The target is a YdhG-like domain-containing protein from Alphaproteobacteria.

Target sequence: MDDAVKDKFATYPDEARAALLDIRGLIFELGNEHGLVIEETLKWGQLSYLTKTGSTIRIDHSSQHPDQMKIFFNCKTRLVETFKEIYGDLFDYESNRVVMFKTSAQFAKGELRRCLLAALKYHQLKQLPFLGF

Starting antibody Fv, numbered sequentially along each chain: VH: EVQLQESGPSLVKPSQTLSLTCSVTGDSVSSRAWSWIRKFPGNKLEYMGYIFKSGKTEYHPSLKSRISITRDTSKNQHYLQLSSVTTEDTATYYCANYLGYYWGEGTLVTVSA VL: DIVLTQSPATLSVTPGDSVSLSCRASQSAGYFLHWYQQKSHESPRLLIKYGFELASGIPSRFSGSGSGTDFTLSINSVETEDFGMYFCQQTDLLPFTFGGGTKLEIK

The two are predicted to dock like this:
């Protein structure tokens, strides 16, 4: 983990940092399972995860709702639109760019993995009407 | 509590269209993605396709030329149509939600002359 | 297509035995493999999702493990209501596919 990324994680409250590290773990696990090279960096001060095959994922917590984690997807993709189609109220959303969930939620990590994978492979999936879902 | 029930004819002649209805109670048909699955004699399961909240569909490639999944939000139902059936389409047909938590009881459809 | 091969085809056990059912995929499915139970004259019931996550309302004697191409469903201390068919399903690659099933029967 790069020092700038470590410093960014250190800025979060303990519960939010733990939840964001869990999301990070899912992203790197998916990269390993699918042979994807994950680039971890900061973009405009936000934790950002890039692949050659996909659309950038960003993660943060909500300053307005301190127990909410946010996963940001590029609004020009069909990602969040598709997630709403598949999962509906399983997640909370902000327009077509943010999937939100609470730090205390014991929700299914498998559905979140599917969303993250769709982003990491977006350019391979974008020709499919529902991104391979 | 979401409940699903299949209905339709139990006997269909070859070359005809198989038409089944899935009635949904306890939720709106427009609030979820819905699937059709069939189980052949010998316990072989096939995922036939699904319809999403938007009304868009995805079908098994081997069925794409003869399958249609549709819905009617006013009746809270979704439907399966399979055209040009043969005896190989004899199976128990299930409707389910996309995530697999809710299943109908299944209906046996026999294709026979 | 991803072909799922389940083994054994039939498993005969006494209530109280612990068992493992195998599902092998022809190519990697990652963690996008699910297990269903189907008893006689019933519809399928989701047991395990995403390789290892216990579905809602499923007893803790059921567990799943594995990823990629090799997956296992384990039942710790089989109960009489557990006899029936077990199917794996992958949802990694369209078309989604099922295994041929394992019949769990009383010895």
């Amino acid at each position: 983990m790069d020092d700038a990324v470590k410093d960014k994680f250190a800025t979060y409250p303990d519960e939010a940092r733990a939840a964001l590290l869990d999301i990070r773990g899912l992203i790197f696990e998916l990269g390993n399972e699918h042979g994807l090279v994950i680039e971890e960096t900061l973009k405009w001060g936000q934790l950002s995860y890039l692949t050659k095959t996909g659309s950038t994922i960003r993660i943060d917590h909500s300053s307005q709702h301190p127990d909410q984690m946010k996963i940001f997807f590029n609004c020009k993709t069909r990602l969040v639109e598709t997630f709403k189609e598949i999962y509906g109220d399983l997640f909370d959303y902000e327009s077509n760019r943010v999937v939100m969930f609470k730090t205390s939620a014991q929700f299914a990590k498998g559905e979140l993995r599917r969303c993250l994978l769709a982003a990491l492979k977006y350019h391979q999936l974008k020709q499919l009407p529902f991104l391979g879902f | 509590e979401v409940q699903l029930q299949e209905s339709g004819p139990s006997l269909v002649k070859p070359s005809q269209t198989l038409s089944l209805t899935c009635s949904v109670t306890g939720d709106s048909v427009s609030s979820r993605a819905w699937s059709w699955i069939r189980k052949f004699p010998g316990n072989k399961l096939e995922y036939m396709g699904y319809i999403f909240k938007s009304g868009k569909t995805e079908y098994h490639p081997s069925l794409k030329s003869r399958i249609s999944i549709t819905r009617d939000t006013s009746k809270n139902q979704h439907y399966l149509q399979l055209s040009s059936v043969t005896t190989e389409d004899t199976a128990t047909y299930y409707c389910a939600n996309y995530l697999g938590y809710y299943w109908g009881e299944g209906t046996l459809v026999t294709v026979s002359a | 297509d991803i072909v799922l091969t389940q083994s054994p085809a039939t498993l005969s056990v006494t209530p109280g035995d612990s068992v493992s059912l195998s599902c092998r995929a022809s190519q990697s499915a990652g963690y996008f493999l699910h297990w269903y139970q189907q008893k006689s004259h019933e519809s399928p019931r989701l047991l395990i999702k995403y390789g290892f996550e216990l579905a809602s309302g499923i007893p803790s004697r059921f567990s799943g493990s594995g990823s990629g191409t090799d997956f296992t469903l384990s039942i710790n201390s089989v109960e009489t209501e557990d006899f029936g068919m077990y199917f794996c399903q992958q949802t990694d690659l369209l078309p989604f596919t099922f295994g041929g099933g394992t019949k769990l029967e009383i010895k």

All structures and binding effects here are computed, and none has been tested by experiment.

## Step 1: VH 98 and VL 50

Problem: What does VH Tyr98Trp/VL Tyr50His do to the starting design, our first reference?

Solution: The pair underperforms badly in silico and is dropped. In the reference, VH Tyr98 rests against target Ile86 and Phe133, and VL Tyr50 against target Gly110 and Glu111. The variant cannot be placed reliably on the target, so its contacts are unknown and neither edit can be singled out.

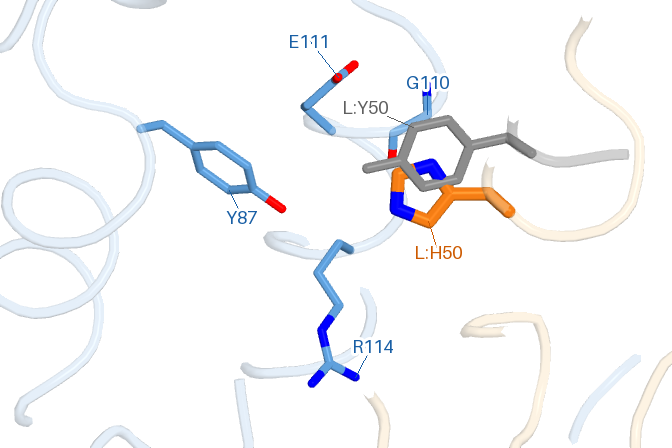
VL Tyr50His near target Gly110 and Glu111, with the old side chain gray, the new one orange and target residues blue. Dashes in these pictures mark polar contacts in a single prediction; a bond that most other predictions lack is treated as absent in the text.

## Step 2: VH 52 and VL 94

Problem: How does VH Phe52Tyr/VL Leu94Arg compare with the reference?

Solution: It is predicted to strengthen binding and becomes the reference. In CDR-H2, Tyr52 keeps the ring's contacts with target Ile86 and Phe130 and adds a hydrogen bond to the Phe133 backbone. In CDR-L3, Arg94 touches target Gly132 as leucine did, but also hydrogen-bonds to the backbone of Pro129 and Phe133. Both edits offer donors to the target's terminal loop, which plausibly explains the gain.

Elsewhere, VH Tyr101 gains a hydrogen bond to target Glu111, while VL Phe32 loses contact with target Arg113 and VL Phe96 with Phe133.

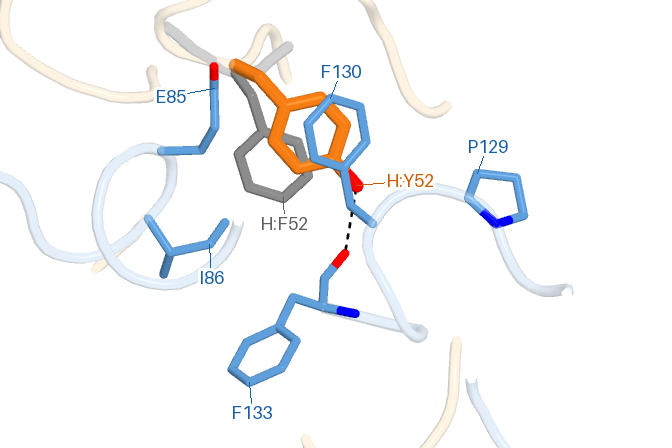
VH Phe52Tyr with target Ile86, Phe130 and Phe133.

## Step 3: VH 53 and VL 30

Problem: What follows from VH Lys53Arg/VL Gly30Ser?

Solution: Predicted affinity is higher, and both edits enter the reference. VH Arg53 retains lysine's contacts with target Glu85, touches Gly88 and hydrogen-bonds to the Lys84 backbone. In CDR-L1, where glycine had no lasting contact, Ser30 hydrogen-bonds to target His34. Either new bond could contribute.

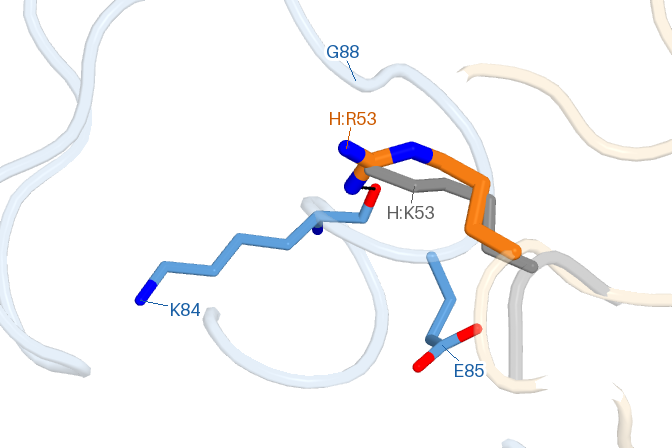
VH Lys53Arg with target Lys84, Glu85 and Gly88.

## Step 4: VL 31 and 32

Problem: How does VL Tyr31Asn/Phe32Tyr fare in CDR-L1?

Solution: This variant is predicted to bind more weakly, so the reference stays. Asn31 trades the ring's contact with target Arg113 for a hydrogen bond to Glu33. Tyr32 lies against target Arg114 and Leu117, as phenylalanine did. Losing the ring at 31 may be the cost, although the added hydroxyl at 32 could also matter.

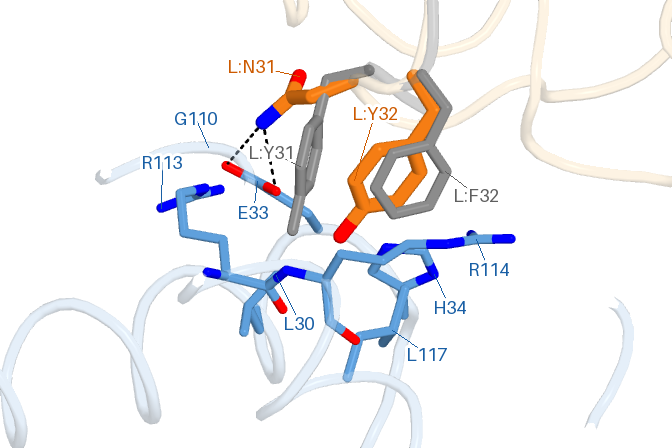
VL Tyr31Asn/Phe32Tyr with target Glu33, Arg113, Arg114 and Leu117.

## Step 5: VL 32

Problem: What happens with VL Phe32Leu alone?

Solution: It outperforms the reference in silico and replaces it. Leucine keeps the contact with target Arg114 but gives up Leu117, and VL Thr91 loses its backbone hydrogen bond to Arg114. Meanwhile, VL Tyr31 gains hydrogen bonds to the backbone of target Gly110 and Arg114. The smaller side chain may let its neighbor settle against this helix.

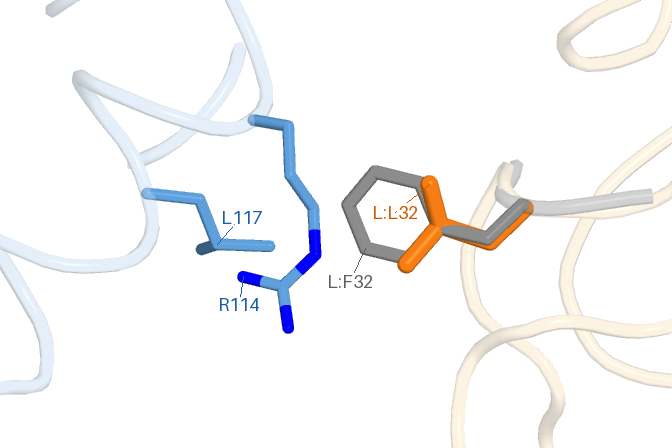
VL Phe32Leu with target Arg114 and Leu117.

## Step 6: VL 31

Problem: What is the effect of VL Tyr31His?

Solution: Predicted affinity is about the same, and tyrosine stays. Histidine preserves the hydrogen bond to the target's Gly110 backbone and the contact with Arg113, and touches Arg114 instead of bonding to it. Either polar ring appears to serve here.

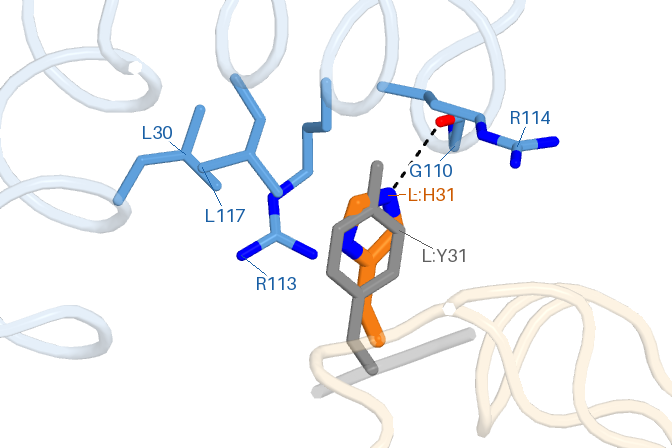
VL Tyr31His with target Gly110, Arg113 and Arg114.

## Step 7: VL 30

Problem: How does the interface respond to VL Ser30Arg?

Solution: The edit is predicted to weaken binding greatly and is discarded. Arginine touches target His34 without serine's hydrogen bond and brings a positive charge close to target Lys121. VL Tyr31 also loses its bond to target Gly110, and VL Tyr50 its bond to Glu111. Repulsion and added bulk probably unsettle this side of the interface.

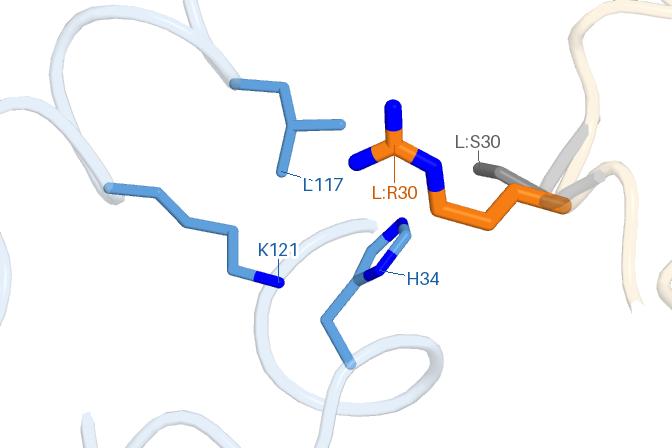
VL Ser30Arg with target His34, Leu117 and Lys121.

## Step 8: VH 56

Problem: What does VH Lys56Ser change in CDR-H2?

Solution: Predicted binding is essentially unchanged, and the reference keeps lysine. Both side chains touch target Phe130, suggesting that this contact needs neither length nor positive charge.

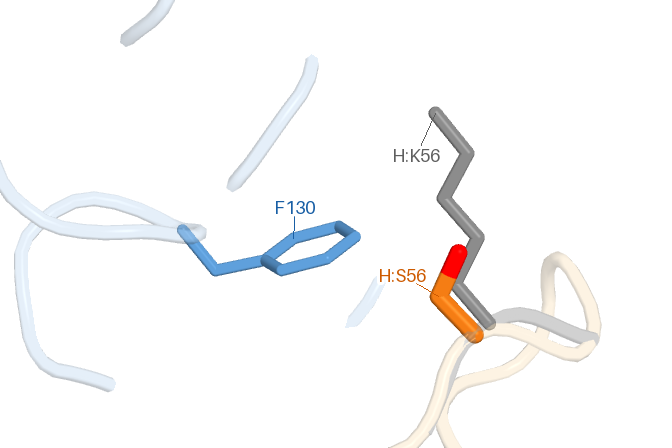
VH Lys56Ser with target Phe130.

## Step 9: VH 98

Problem: How does VH Tyr98Ile perform in CDR-H3?

Solution: It underperforms in silico and is not kept. Tyrosine spans target Ile86 and Phe133, whereas isoleucine only grazes Ile86. VL Phe96 regains contact with Phe133, evidently without making up the loss. Hydrophobicity alone seems insufficient without the ring's reach and shape.

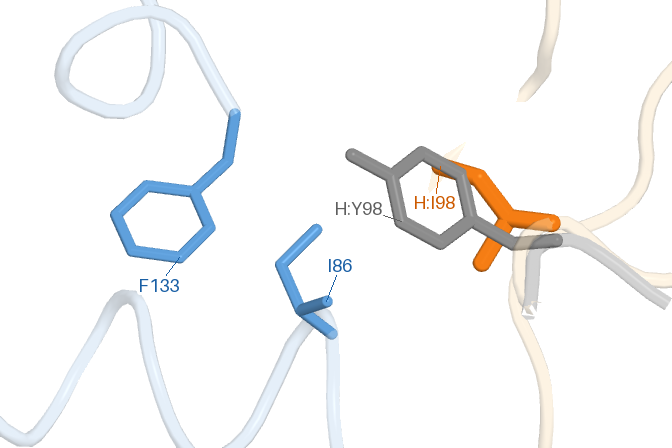
VH Tyr98Ile with target Ile86 and Phe133.

## Step 10: VH 33 and VL 94

Problem: What comes of VH Ala33Gly/VL Arg94Ser?

Solution: Predicted affinity is much lower, and the reference stands. In CDR-H1, glycine gives up only alanine's faint contact with target Glu85. VL Ser94 loses arginine's hydrogen bonds to target Pro129 and Phe133 and its contact with Gly132. VH Tyr50 and Tyr98 also stop resting against Phe133. A looser hold on the terminal loop is the likely cause, though glycine's flexibility may contribute.

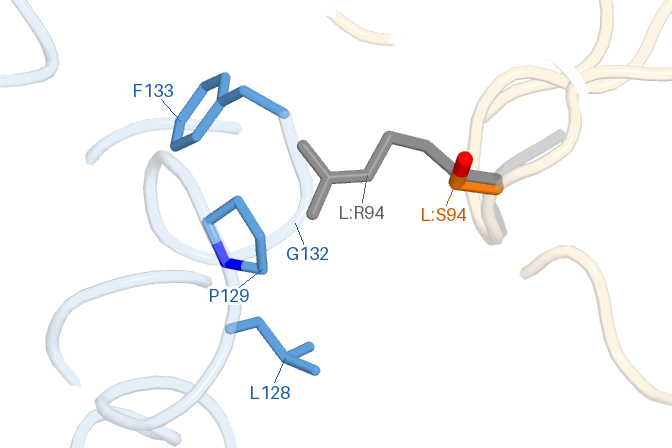
VL Arg94Ser with target Pro129, Gly132 and Phe133.

## Step 11: VH 98 and VL 53

Problem: Where does VH Tyr98Asp/VL Glu53Met leave the design?

Solution: It is predicted to bind far more weakly, and neither edit is kept. VH Asp98 puts a charge where a ring met hydrophobic target residues, losing Phe133 and scarcely reaching Ile86. In CDR-L2, Met53 removes a negative charge near target Glu111 and touches Lys109 and Gly110, but forfeits the hydrogen bond to the Gly110 backbone. VH Tyr101 also loses its bond to Glu111. Step 9 makes the missing ring a suspect, while methionine's own effect remains unknown.

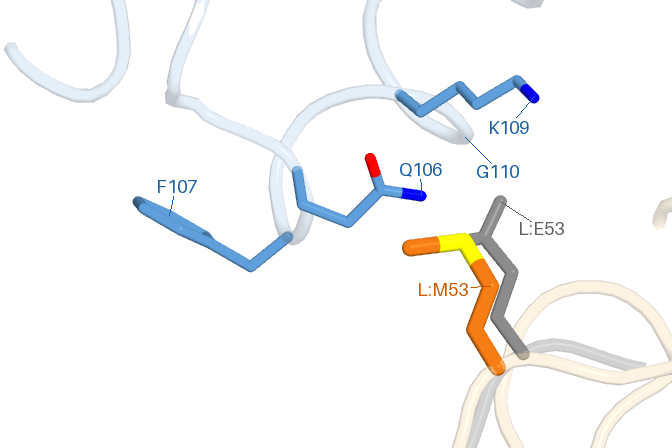
VL Glu53Met with target Lys109 and Gly110.

## Step 12: VH 98 and VL 50

Problem: What is the result of VH Tyr98Gly/VL Tyr50Ser?

Solution: The pair underperforms by a wide margin in silico and is set aside. It removes the VH ring beside target Ile86 and Phe133, along with the VL ring that covers Gly110 and hydrogen-bonds to Glu111. As in step 1, the model finds no dependable binding arrangement, so there are no new contacts to interpret.

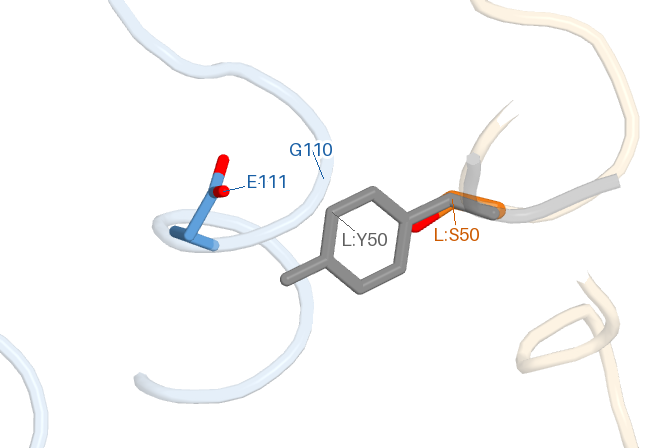
VL Tyr50Ser with target Gly110 and Glu111.

## Step 13: VL 94

Problem: What does restoring the starting residue with VL Arg94Leu do?

Solution: The reversal is predicted to weaken binding, so arginine stays. Leucine still touches target Gly132, but its side chain cannot hydrogen-bond to the Pro129 and Phe133 backbone. This isolates one edit from step 2 and supports a contribution from Arg94 itself.

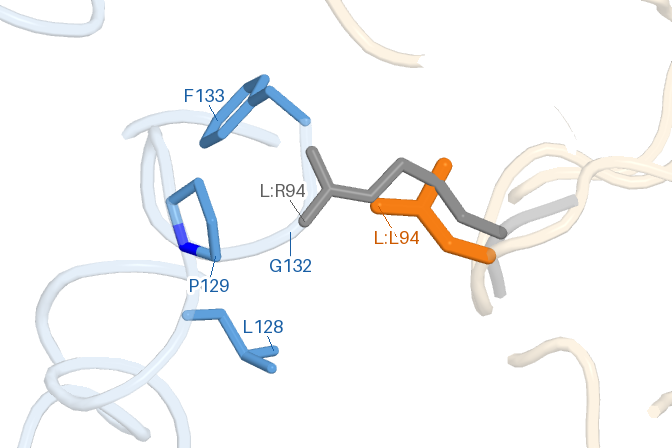
VL Arg94Leu with target Pro129, Gly132 and Phe133.

## Step 14: VH 53 and VL 50

Problem: How does VH Arg53Lys/VL Tyr50Ser compare?

Solution: Predicted affinity is far lower, leaving the reference in place. VH Lys53 still touches target Glu85 but loses the hydrogen bonds to Lys84 and Glu85 and the contact with Gly88. VL Ser50 just brushes target Gly110 and no longer engages Glu111. VL Lys49 also loses its salt bridge to Glu111, and VL Tyr31 its bond to Gly110. These wider losses point toward position 50, though the edits are not separated.

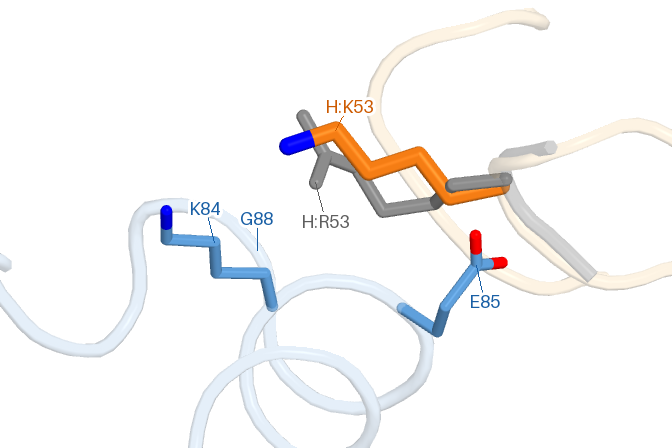
VH Arg53Lys with target Lys84, Glu85 and Gly88.

## Step 15: VL 31 and 94

Problem: What does VL Tyr31Gly/Arg94Phe do?

Solution: It is predicted to weaken binding sharply and is not adopted. Gly31 gives up tyrosine's hold on target Gly110, Arg113 and Arg114. Phe94 loses arginine's hydrogen bonds and only skims target Gly132. New contacts from VL Ser30 to target His34 and VL Phe96 to Phe133 apparently cannot offset losses at two separate sites.

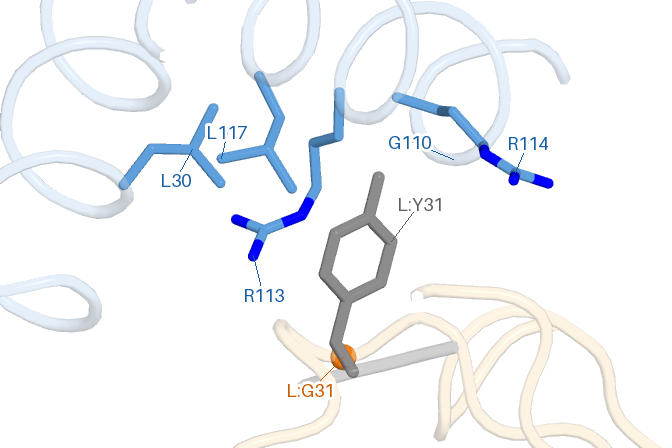
VL Tyr31Gly with target Gly110, Arg113 and Arg114.

## Step 16: VH 98 and 101

Problem: How does VH Tyr98Gly/Tyr101Arg fare in CDR-H3?

Solution: The variant is predicted to bind much more weakly and is dropped. Gly98 loses target Ile86 and Phe133. Arg101 loses tyrosine's hydrogen bond to target Glu111 and forms no lasting contact despite its complementary charge. VH Tyr50 also lets go of Phe133, suggesting that the disruption spreads beyond the edited loop.

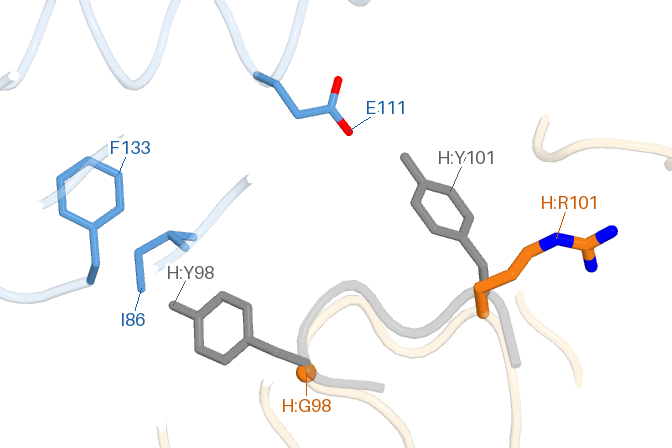
VH Tyr98Gly/Tyr101Arg with target Ile86, Glu111 and Phe133.

## What the predictions favor

The best design is the reference from step 5, carrying VH Phe52Tyr/Lys53Arg and VL Gly30Ser/Phe32Leu/Leu94Arg. It far outperforms the start in silico, with a confidently modeled interface.

Final sequence: VH: EVQLQESGPSLVKPSQTLSLTCSVTGDSVSSRAWSWIRKFPGNKLEYMGYIYRSGKTEYHPSLKSRISITRDTSKNQHYLQLSSVTTEDTATYYCANYLGYYWGEGTLVTVSA VL: DIVLTQSPATLSVTPGDSVSLSCRASQSASYLLHWYQQKSHESPRLLIKYGFELASGIPSRFSGSGSGTDFTLSINSVETEDFGMYFCQQTDLRPFTFGGGTKLEIK

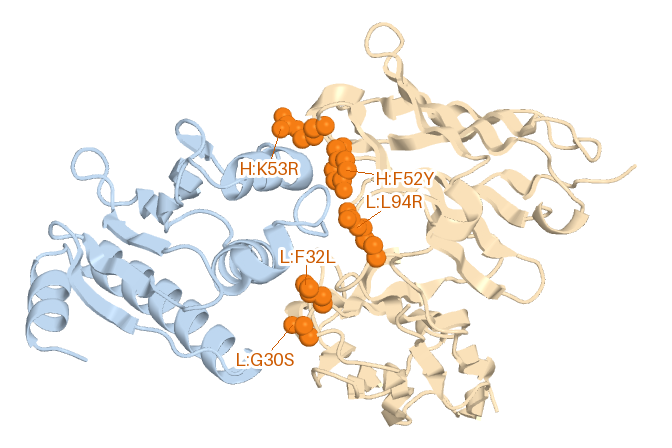
The final complex, with the target pale blue, the binder pale orange and side chains that differ from the start as orange spheres.

Around target Ile86, Phe130 and Phe133, the predictions favor aromatic rings, supplied by tyrosines at VH 50, 52 and 98. They also favor long hydrogen-bond donors that reach the target's backbone: VL Arg94 at Pro129 and Phe133 and, less certainly, VH Arg53 at Lys84. The unedited VH Ser54 bonds to target Glu85, while VH 56 accepts lysine or serine.

Along the target helix from Gly110 to Arg114, the preferred arrangement has tyrosine or histidine at VL 31 and leucine rather than phenylalanine at VL 32. VL Lys49, VL Tyr50 and VH Tyr101 engage target Glu111, and the small, polar VL Ser30 suits target His34.

The predictions argue against a bulky positive side chain near target Lys121 and against losing the long donor at VL 94. Every variant replacing VH Tyr98 or VL Tyr50 also underperforms, although only Tyr98 is tested alone.